# Mutating a nanobody against a cyanobacterial FHA domain

The starting design is a nanobody (VHH) modeled against an FHA domain-containing protein from Cyanophyceae.

Target sequence: MSQPTQPDSVTQLQAHQPRLVHVRTGTVVQIPRHQNVLLMGKPNDHLPPDINVAVFPDADVVSRIHARLVVQDAQLAIEDMGSTNGTYVNGQRLRPGERCSLQVGDWIALGKEDKVTFLLQQE

Starting nanobody: EVQLVESGGGLVQPGGSLRLSCVGSGRTLSPRSEGWYRQAPGQEPEFLARIFSDGDTGYADSVKGRFTISRDLAKSTVYLQMDYLKPEDTAVYYCNALVRGYRGGAWGQGTQVTVSS

Predicted complex (target, then binder):
């Protein structure tokens, strides 16, 4: 995709929010502006996920408490929360305790390296 | 370095067909998935279709039944067959590949498709 190359007269406030796009379906998942930590996974009785992946195909490979997105100064990072099948960034499985910084264009897979996969985009 | 090159775009009349090709080189020999997107002037990029390593596919509702993604692994090529084209299909079409170890995935430079009478 093309890169923005010039400043515009309108500030970039609304146009630069990150979003996740589910690669198999094209479904856009917005990342809320005012939360610093967003849990990714499947519904359970105790701690509902902020990003519910149960609605996507192949979600059976995803743990109920799978990963979290961490928002720091307009930067995103992802951590695996002890998932059974792992969390992958650009095809590489995260190590235990690893917090991986994300950039636009990165792709994130939960559970299997090519199953529940999202592409990180900037509006 | 991973490189993708789109081809097959052009001018076509409404109701016509085109087949786009996306040829990969470098480390695209075993991508995890490949897909097509398009962007019209003044519009947001739009997902169209994606094919996965196991052969499964996904399509946007706007193109289901008209567009078909396919792949020739021997040629490292992904195709988008576009049938029953409409003026609103006019856009630059981009292919994308998710390749292990590559941040950002790989994108082609785009091929223009224009549908007009």
């Amino acid at each position: 995709m093309s890169q923005p190359t010039q400043p515009d007269s309108v500030t970039q406030l609304q146009a630069h929010q990150p979003r996740l796009v589910h690669v198999r379906t094209g479904t856009v998942v917005q990342i809320p502006r005012h939360q610093n930590v967003l849990l990714m996974g499947k519904p359970n009785d105790h701690l509902p996920p902020d990003i519910n992946v149960a609605v996507f195909p192949d979600a059976d490979v995803v743990s109920r408490i799978h990963a979290r997105l961490v928002v720091q100064d307009a930067q995103l990072a992802i951590e695996d929360m002890g998932s059974t099948n792992g969390t992958y960034v650009n095809g590489q499985r995260l190590r235990p305790g690893e917090r991986c910084s994300l950039q636009v264009g990165d792709w994130i897979a939960l559970g299997k390296e090519d199953k529940v996969t999202f592409l990180l985009q900037q509006e | 370095e991973v490189q993708l090159v789109e081809s097959g775009g052009g001018l076509v009349q409404p109701g016509g067909s085109l087949r786009l090709s996306c040829v990969g080189s470098g480390r695209t020999l075993s991508p995890r998935s490949e897909g097509w997107y398009r962007q019209a002037p003044g519009q947001e990029p739009e997902f169209l279709a994606r094919i996965f390593s196991d052969g499964d596919t996904g399509y946007a509702d706007s193109v289901k039944g008209r567009f078909t993604i396919s792949r020739d692994l021997a040629k490292s090529t992904v195709y988008l067959q576009m049938d029953y084209l409409k003026p609103e299909d006019t856009a630059v079409y981009y292919c994308n590949a998710l390749v292990r170890g590559y941040r950002g995935g790989a994108w082609g430079q785009g091929t223009q498709v224009t549908v007009s009478s």

Numbering is sequential along each chain, without an antibody scheme. The nanobody's CDR3 lies along target Gly105 to Trp107, CDR1 meets the target's acidic Glu113 and Asp114, and CDR2 reaches its basic Arg24 and Lys115. All structures here are computed, so every effect on binding is a prediction rather than a measurement.

## Mutant 1: Gly105→Leu

Relative to the starting design, Gly105→Leu is predicted to favor complex formation. The CDR3 glycine only grazes target Gly105 and Trp107, while leucine brushes target Val23. The pose shifts: binder Tyr37 gains a hydrogen bond to the target's Val23 backbone, and binder Arg32 loses its salt bridge to target Asp114. The benefit may owe more to this repositioning than to leucine's light contact. The mutation is kept.

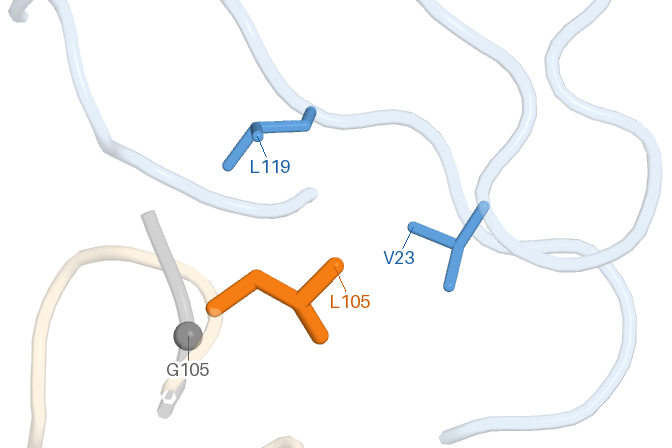
Gly105→Leu near target Val23 and Leu119, with the old binder overlaid on the new pose, the old side chain gray, the new one orange and target residues blue. Throughout, dashed lines are the polar contacts of just the one model drawn; a bond that most other predictions lack is treated as absent in the text.

## Mutant 2: Phe52→Asp and Asp56→Phe

Phe52→Asp with Asp56→Phe is computed to be unfavorable for binding. In CDR2, position 52 trades packing against target Asp114 and Lys115 for a salt bridge to target Arg24. Position 56 gives up its salt bridge to Lys115 and rests against Arg24. The new contacts apparently fail to repay the old, and the pair is discarded.

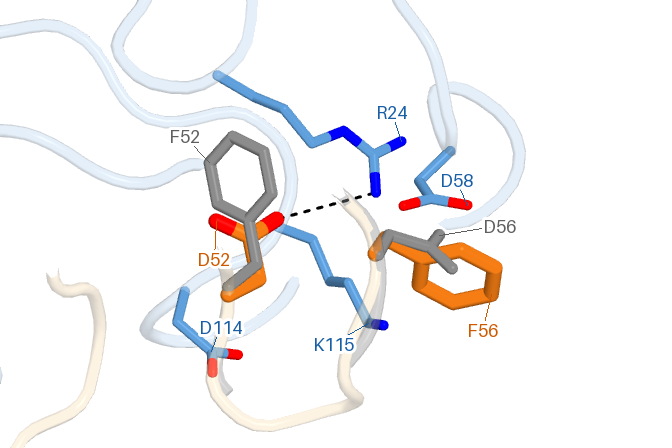
Phe52→Asp and Asp56→Phe near target Arg24, Asp58, Asp114 and Lys115, with the old binder overlaid on the new pose.

## Mutant 3: Arg103→Tyr

For Arg103→Tyr, the predicted verdict is a greatly impaired binder. This CDR3 arginine lies against target Gly105, hydrogen-bonds to target Gln103 and forms a salt bridge with target Asp106. With tyrosine, no reliable binding pose emerges, perhaps because a rigid, neutral ring cannot replace arginine's reach and charge. Arg103 stays.

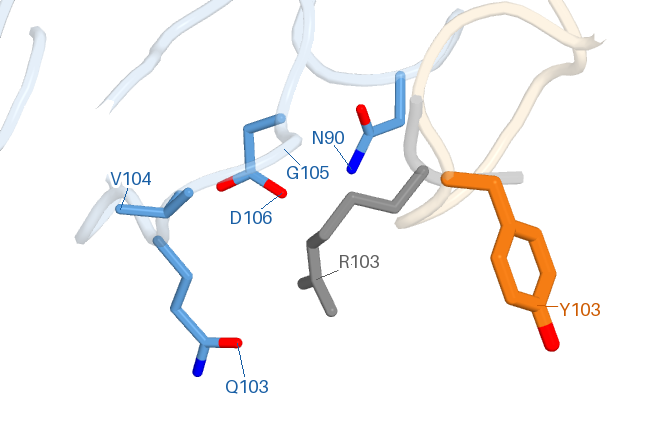
Arg103→Tyr overlaid on the earlier pose, near target Asn90 and Gln103 to Asp106.

## Mutant 4: Phe52→Leu and Tyr102→Arg

Judged against the running best, the mutant with Phe52→Leu and Tyr102→Arg has a firmer predicted hold. Binder Leu52 keeps phenylalanine's contact with target Asp114 and touches target Arg24 in place of Lys115. Binder position 102 hydrogen-bonds to target Trp107 through its backbone with either side chain. Framework Phe47 also gains packing against target Thr25 and Gly26. Neither mutation can be credited alone, and both are carried forward.

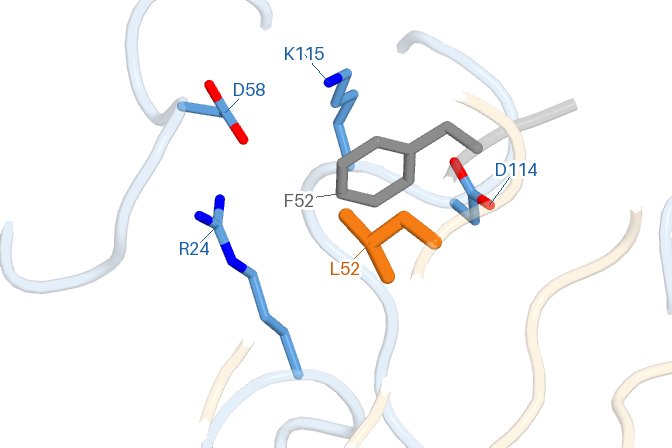
Phe52→Leu near target Arg24, Asp58, Asp114 and Lys115.

## Mutant 5: Arg32→Phe and Gly104→Tyr

Relative to the running best, Arg32→Phe with Gly104→Tyr is predicted to strongly disfavor complex formation. Binder Arg32 has no stable partner at this stage, whereas binder Gly104 shares a backbone hydrogen bond with target Gly105. The mutant cannot be placed with confidence. A bulky ring might disrupt that close backbone approach, though this pair alone cannot show it. Neither change is kept.

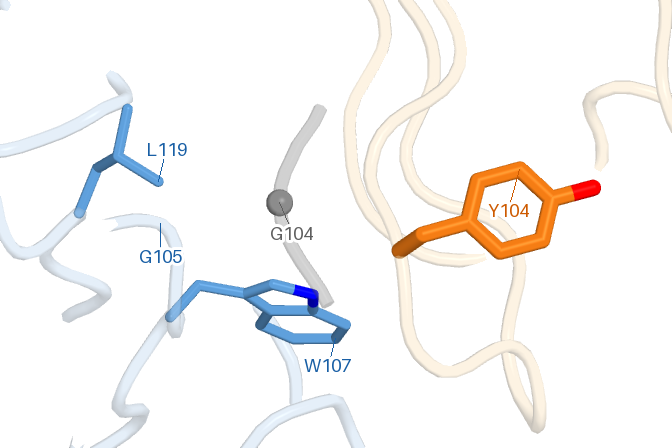
Gly104→Tyr overlaid on the earlier pose, near target Gly105, Trp107 and Leu119.

## Mutant 6: Arg32→Phe and Gly58→Arg

Arg32→Phe with Gly58→Arg is computed to be favorable for binding. In CDR1, Phe32 settles against target Trp107, Glu113 and Asp114, where arginine had no lasting contact. In CDR2, Gly58 only skims target Arg24, but Arg58 packs against it and forms a salt bridge with target Asp58, despite the nearby positive charges of target Arg24 and Lys115.

Either mutation may contribute, and both join the running best. Since Phe32 is accommodated here, Tyr104 becomes the likelier cause of the previous result.

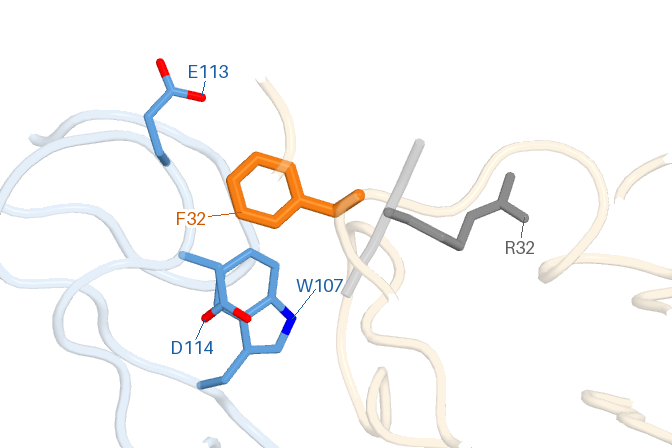
Arg32→Phe near target Trp107, Glu113 and Asp114.

## Mutant 7: Leu52→Asp

For Leu52→Asp, the predicted verdict is a much poorer binder. Leucine's packing against target Asp114 and Lys115 gives way to a salt bridge with Lys115, which binder Asp56 also engages. A new ion pair need not be a gain: stripping water from a carboxylate near acidic Asp114 probably costs more than it returns. Leu52 stays.

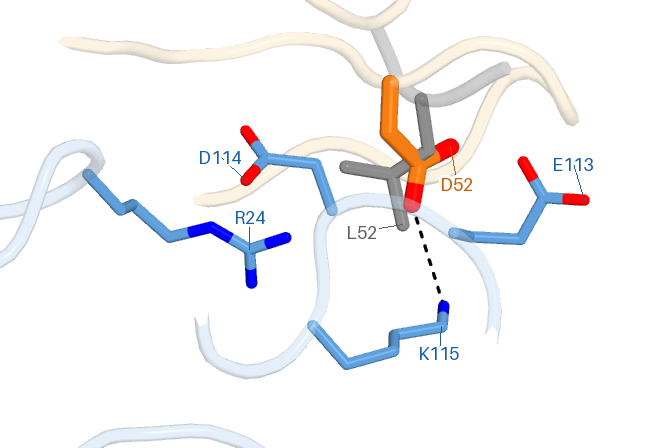
Leu52→Asp near target Arg24, Glu113, Asp114 and Lys115.

## Mutant 8: Arg58→Gly and Arg102→Tyr

With Arg58→Gly and Arg102→Tyr, the modeled hold on the target is looser than the running best's. Glycine forfeits the salt bridge to target Asp58 and most contact with target Arg24. Binder Tyr102 makes a backbone hydrogen bond to target Trp107, whereas Arg102 now only brushes target Asn90. The contacts suggest that losing Arg58 is the larger cost. Both arginines remain.

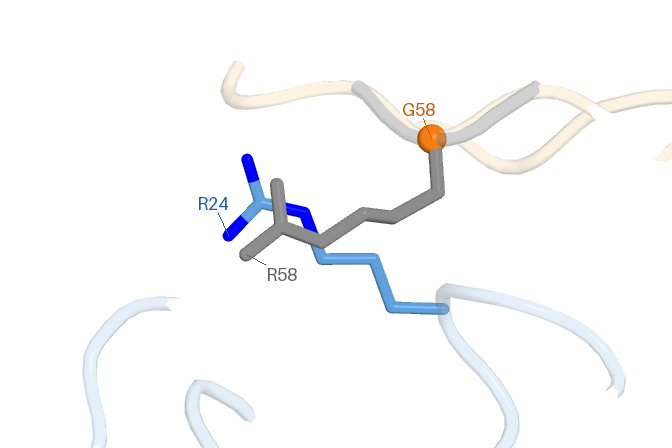
Arg58→Gly near target Arg24, with the old binder overlaid on the new pose.

## Mutant 9: Ser33→Tyr

Relative to the running best, Ser33→Tyr is expected to sharply disfavor complex formation. The small CDR1 serine sits against target Asp114 and hydrogen-bonds to it, while the mutant finds no dependable pose. Tyrosine also carries a hydroxyl, but its ring is probably too large for this spot. Ser33 is retained.

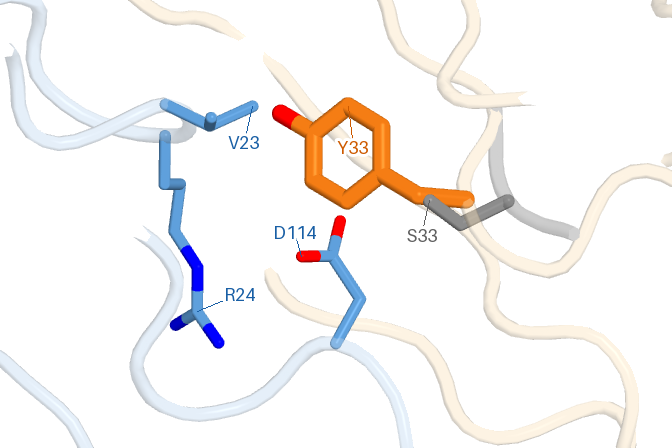
Ser33→Tyr overlaid on the earlier pose, near target Val23, Arg24 and Asp114.

## Mutant 10: Phe32→Ser and Gly104→Ser

Phe32→Ser with Gly104→Ser is predicted to be highly unfavorable for binding. Binder Phe32 covers target Trp107, Glu113 and Asp114, while binder Gly104 now only skims target Gly105 and Trp107. The mutant's placement is uncertain. Loss of the aromatic surface is a plausible cause, although Ser104 may contribute. The pair is dropped.

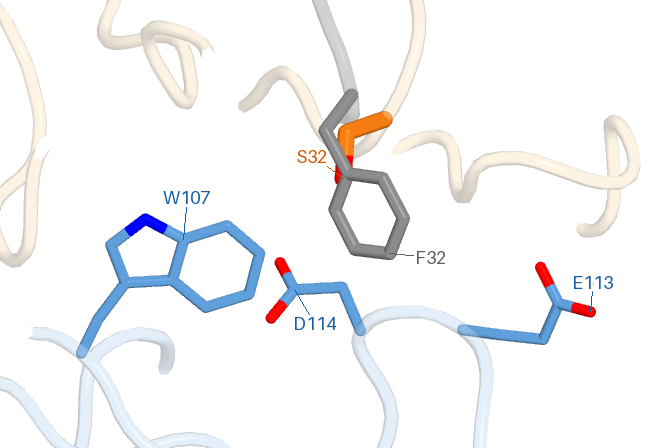
Phe32→Ser overlaid on the earlier pose, near target Trp107, Glu113 and Asp114.

## Mutant 11: Arg100→Gln and Gly104→Asn

For Arg100→Gln with Gly104→Asn, the computed verdict is a roughly equivalent binder. Glutamine, like arginine, lightly touches target Asn90, Gly91 and Trp107. Binder Asn104 recovers the backbone hydrogen bond to target Gly105, without evident net benefit. Position 104 therefore need not be glycine, but the running best is unchanged.

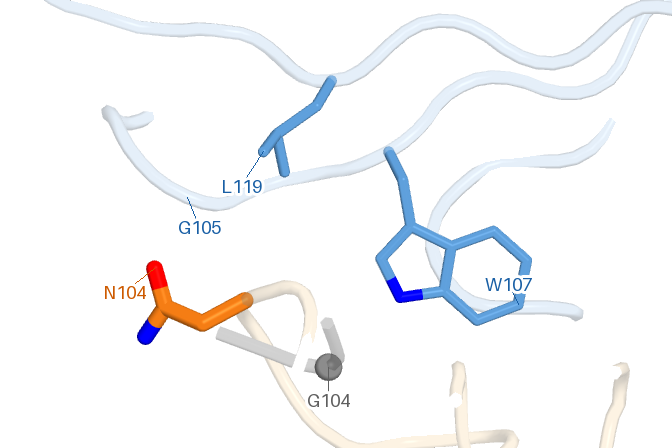
Gly104→Asn near target Gly105, Trp107 and Leu119.

## Mutant 12: Arg102→Tyr and Leu105→Glu

Judged against the running best, Arg102→Tyr with Leu105→Glu gives a far looser predicted hold. Beforehand, binder Arg102 grazes target Asn90 and binder Leu105 rests on target Val23; afterward, no convincing pose forms. Earlier designs accommodate Tyr102, so the likelier problem is a charged glutamate beside the nonpolar valine. Neither mutation is adopted.

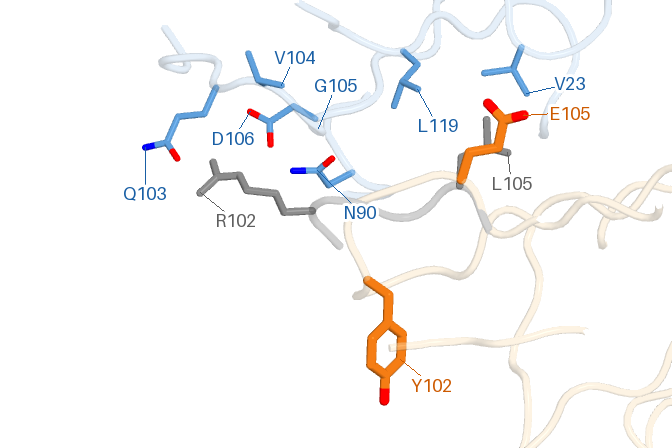
Arg102→Tyr and Leu105→Glu overlaid on the earlier pose, near target Val23, Asn90, Gln103 to Asp106 and Leu119.

## Mutant 13: Arg58→His and Leu98→Phe

Relative to the running best, Arg58→His with Leu98→Phe is predicted to strongly disfavor complex formation. Histidine hydrogen-bonds to target Arg24 but lacks the salt bridge to target Asp58. In CDR3, Phe98 extends leucine's contact with target Trp107 to Val23 and Thr117, yet binder Phe32, Ser33 and Arg50 lose interactions with target Asp114. Added packing in one place may unsettle another. Both changes are discarded.

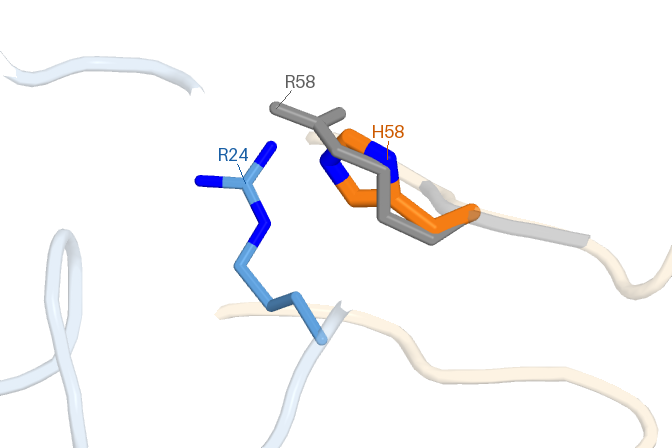
Arg58→His near target Arg24, with the old binder overlaid on the new pose.

## Mutant 14: Arg58→Tyr and Arg100→Phe

Arg58→Tyr with Arg100→Phe is computed to be very unfavorable for binding. Tyrosine still lies against target Arg24 but offers target Asp58 a hydrogen bond in place of a salt bridge. Phenylalanine rests on target Gly91, which binder Arg100 only brushes. The lost charge pairing may matter, though the two effects cannot be separated. The running best stands.

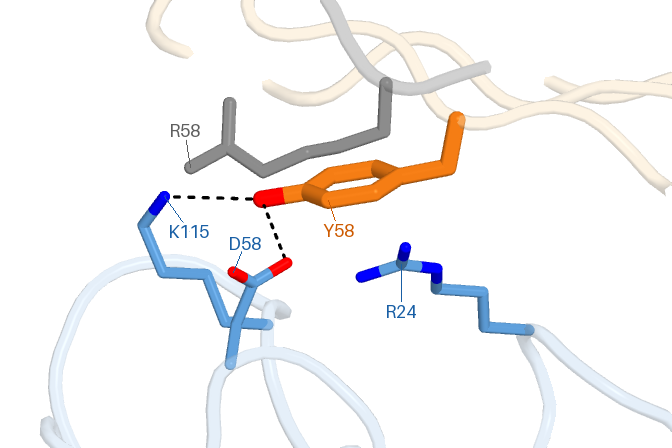
Arg58→Tyr near target Arg24, Asp58 and Lys115.

## Mutant 15: Gly101→Thr and Arg102→Lys

For Gly101→Thr with Arg102→Lys, the predicted verdict is a severely impaired binder. Threonine preserves glycine's backbone hydrogen bond to target Asn90, and lysine replaces arginine's faint Asn90 contact with a backbone hydrogen bond to target Trp107. These contacts do not explain the result. The pose shifts, possibly because branched threonine restricts the CDR3 loop. Neither change is kept.

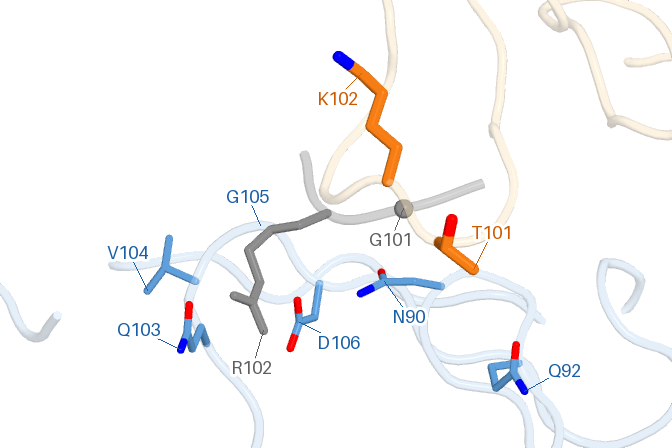
Gly101→Thr and Arg102→Lys near target Asn90, Gln92 and Gln103 to Asp106.

## Mutant 16: Arg58→Glu

Judged against the running best, the Arg58→Glu mutant's modeled hold is much looser. Glutamate forms a salt bridge with target Arg24 but puts negative charge beside target Asp58, arginine's former partner. This single mutation suggests that complementing Asp58 matters more than complementing Arg24. Binder Arg58 stays.

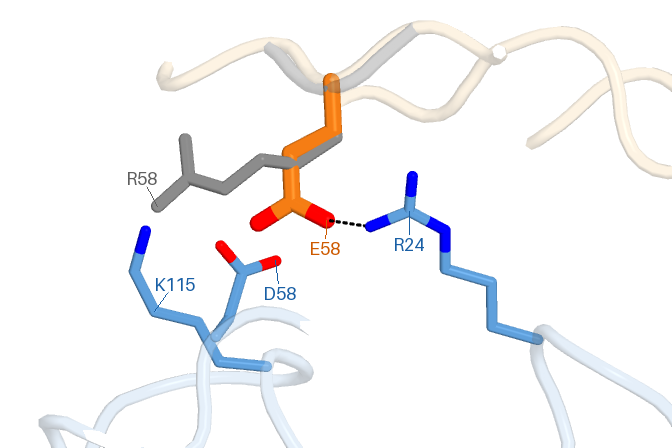
Arg58→Glu near target Arg24, Asp58 and Lys115, with the old binder overlaid on the new pose.

## The final design and what the target wants

The overall best is mutant 6, which carries Arg32→Phe, Phe52→Leu, Gly58→Arg, Tyr102→Arg and Gly105→Leu. It is predicted to bind far better than the starting design, and its interface is modeled with confidence.

Final nanobody: EVQLVESGGGLVQPGGSLRLSCVGSGRTLSPFSEGWYRQAPGQEPEFLARILSDGDTRYADSVKGRFTISRDLAKSTVYLQMDYLKPEDTAVYYCNALVRGRRGLAWGQGTQVTVSS

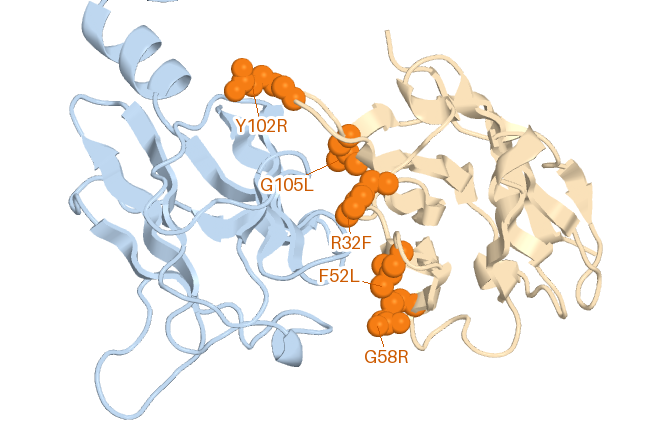
The whole final complex, with the target pale blue, the binder pale orange and side chains that differ from the start as orange spheres.

Around target Trp107 and the Glu113 to Lys115 loop, the predictions favor an aromatic residue at binder position 32, a small hydrogen-bonding one at 33 and a nonpolar one at 52, with binder Arg50 pairing with target Asp114. At binder position 58 they favor a long, positive side chain that lies along target Arg24 and reaches target Asp58. Framework Tyr37 and Phe47 also meet Arg24.

In CDR3, they favor Leu98 against target Trp107, Leu105 against target Val23, Arg103 beside target Gly105 and a glycine at 101, whose backbone bonds to target Asn90. The preferences at binder positions 32, 98 and 101 rest on paired mutations and are less certain. Positions 100 and 104 together tolerate glutamine and asparagine.

The predictions argue against acidic residues at binder positions 52 and 58, and probably 105, and against tyrosine at 33 and 103, and probably 104. On this surface, they favor preserving close packing and the pairing with target Asp58 over trading either for a new salt bridge to target Arg24 or Lys115.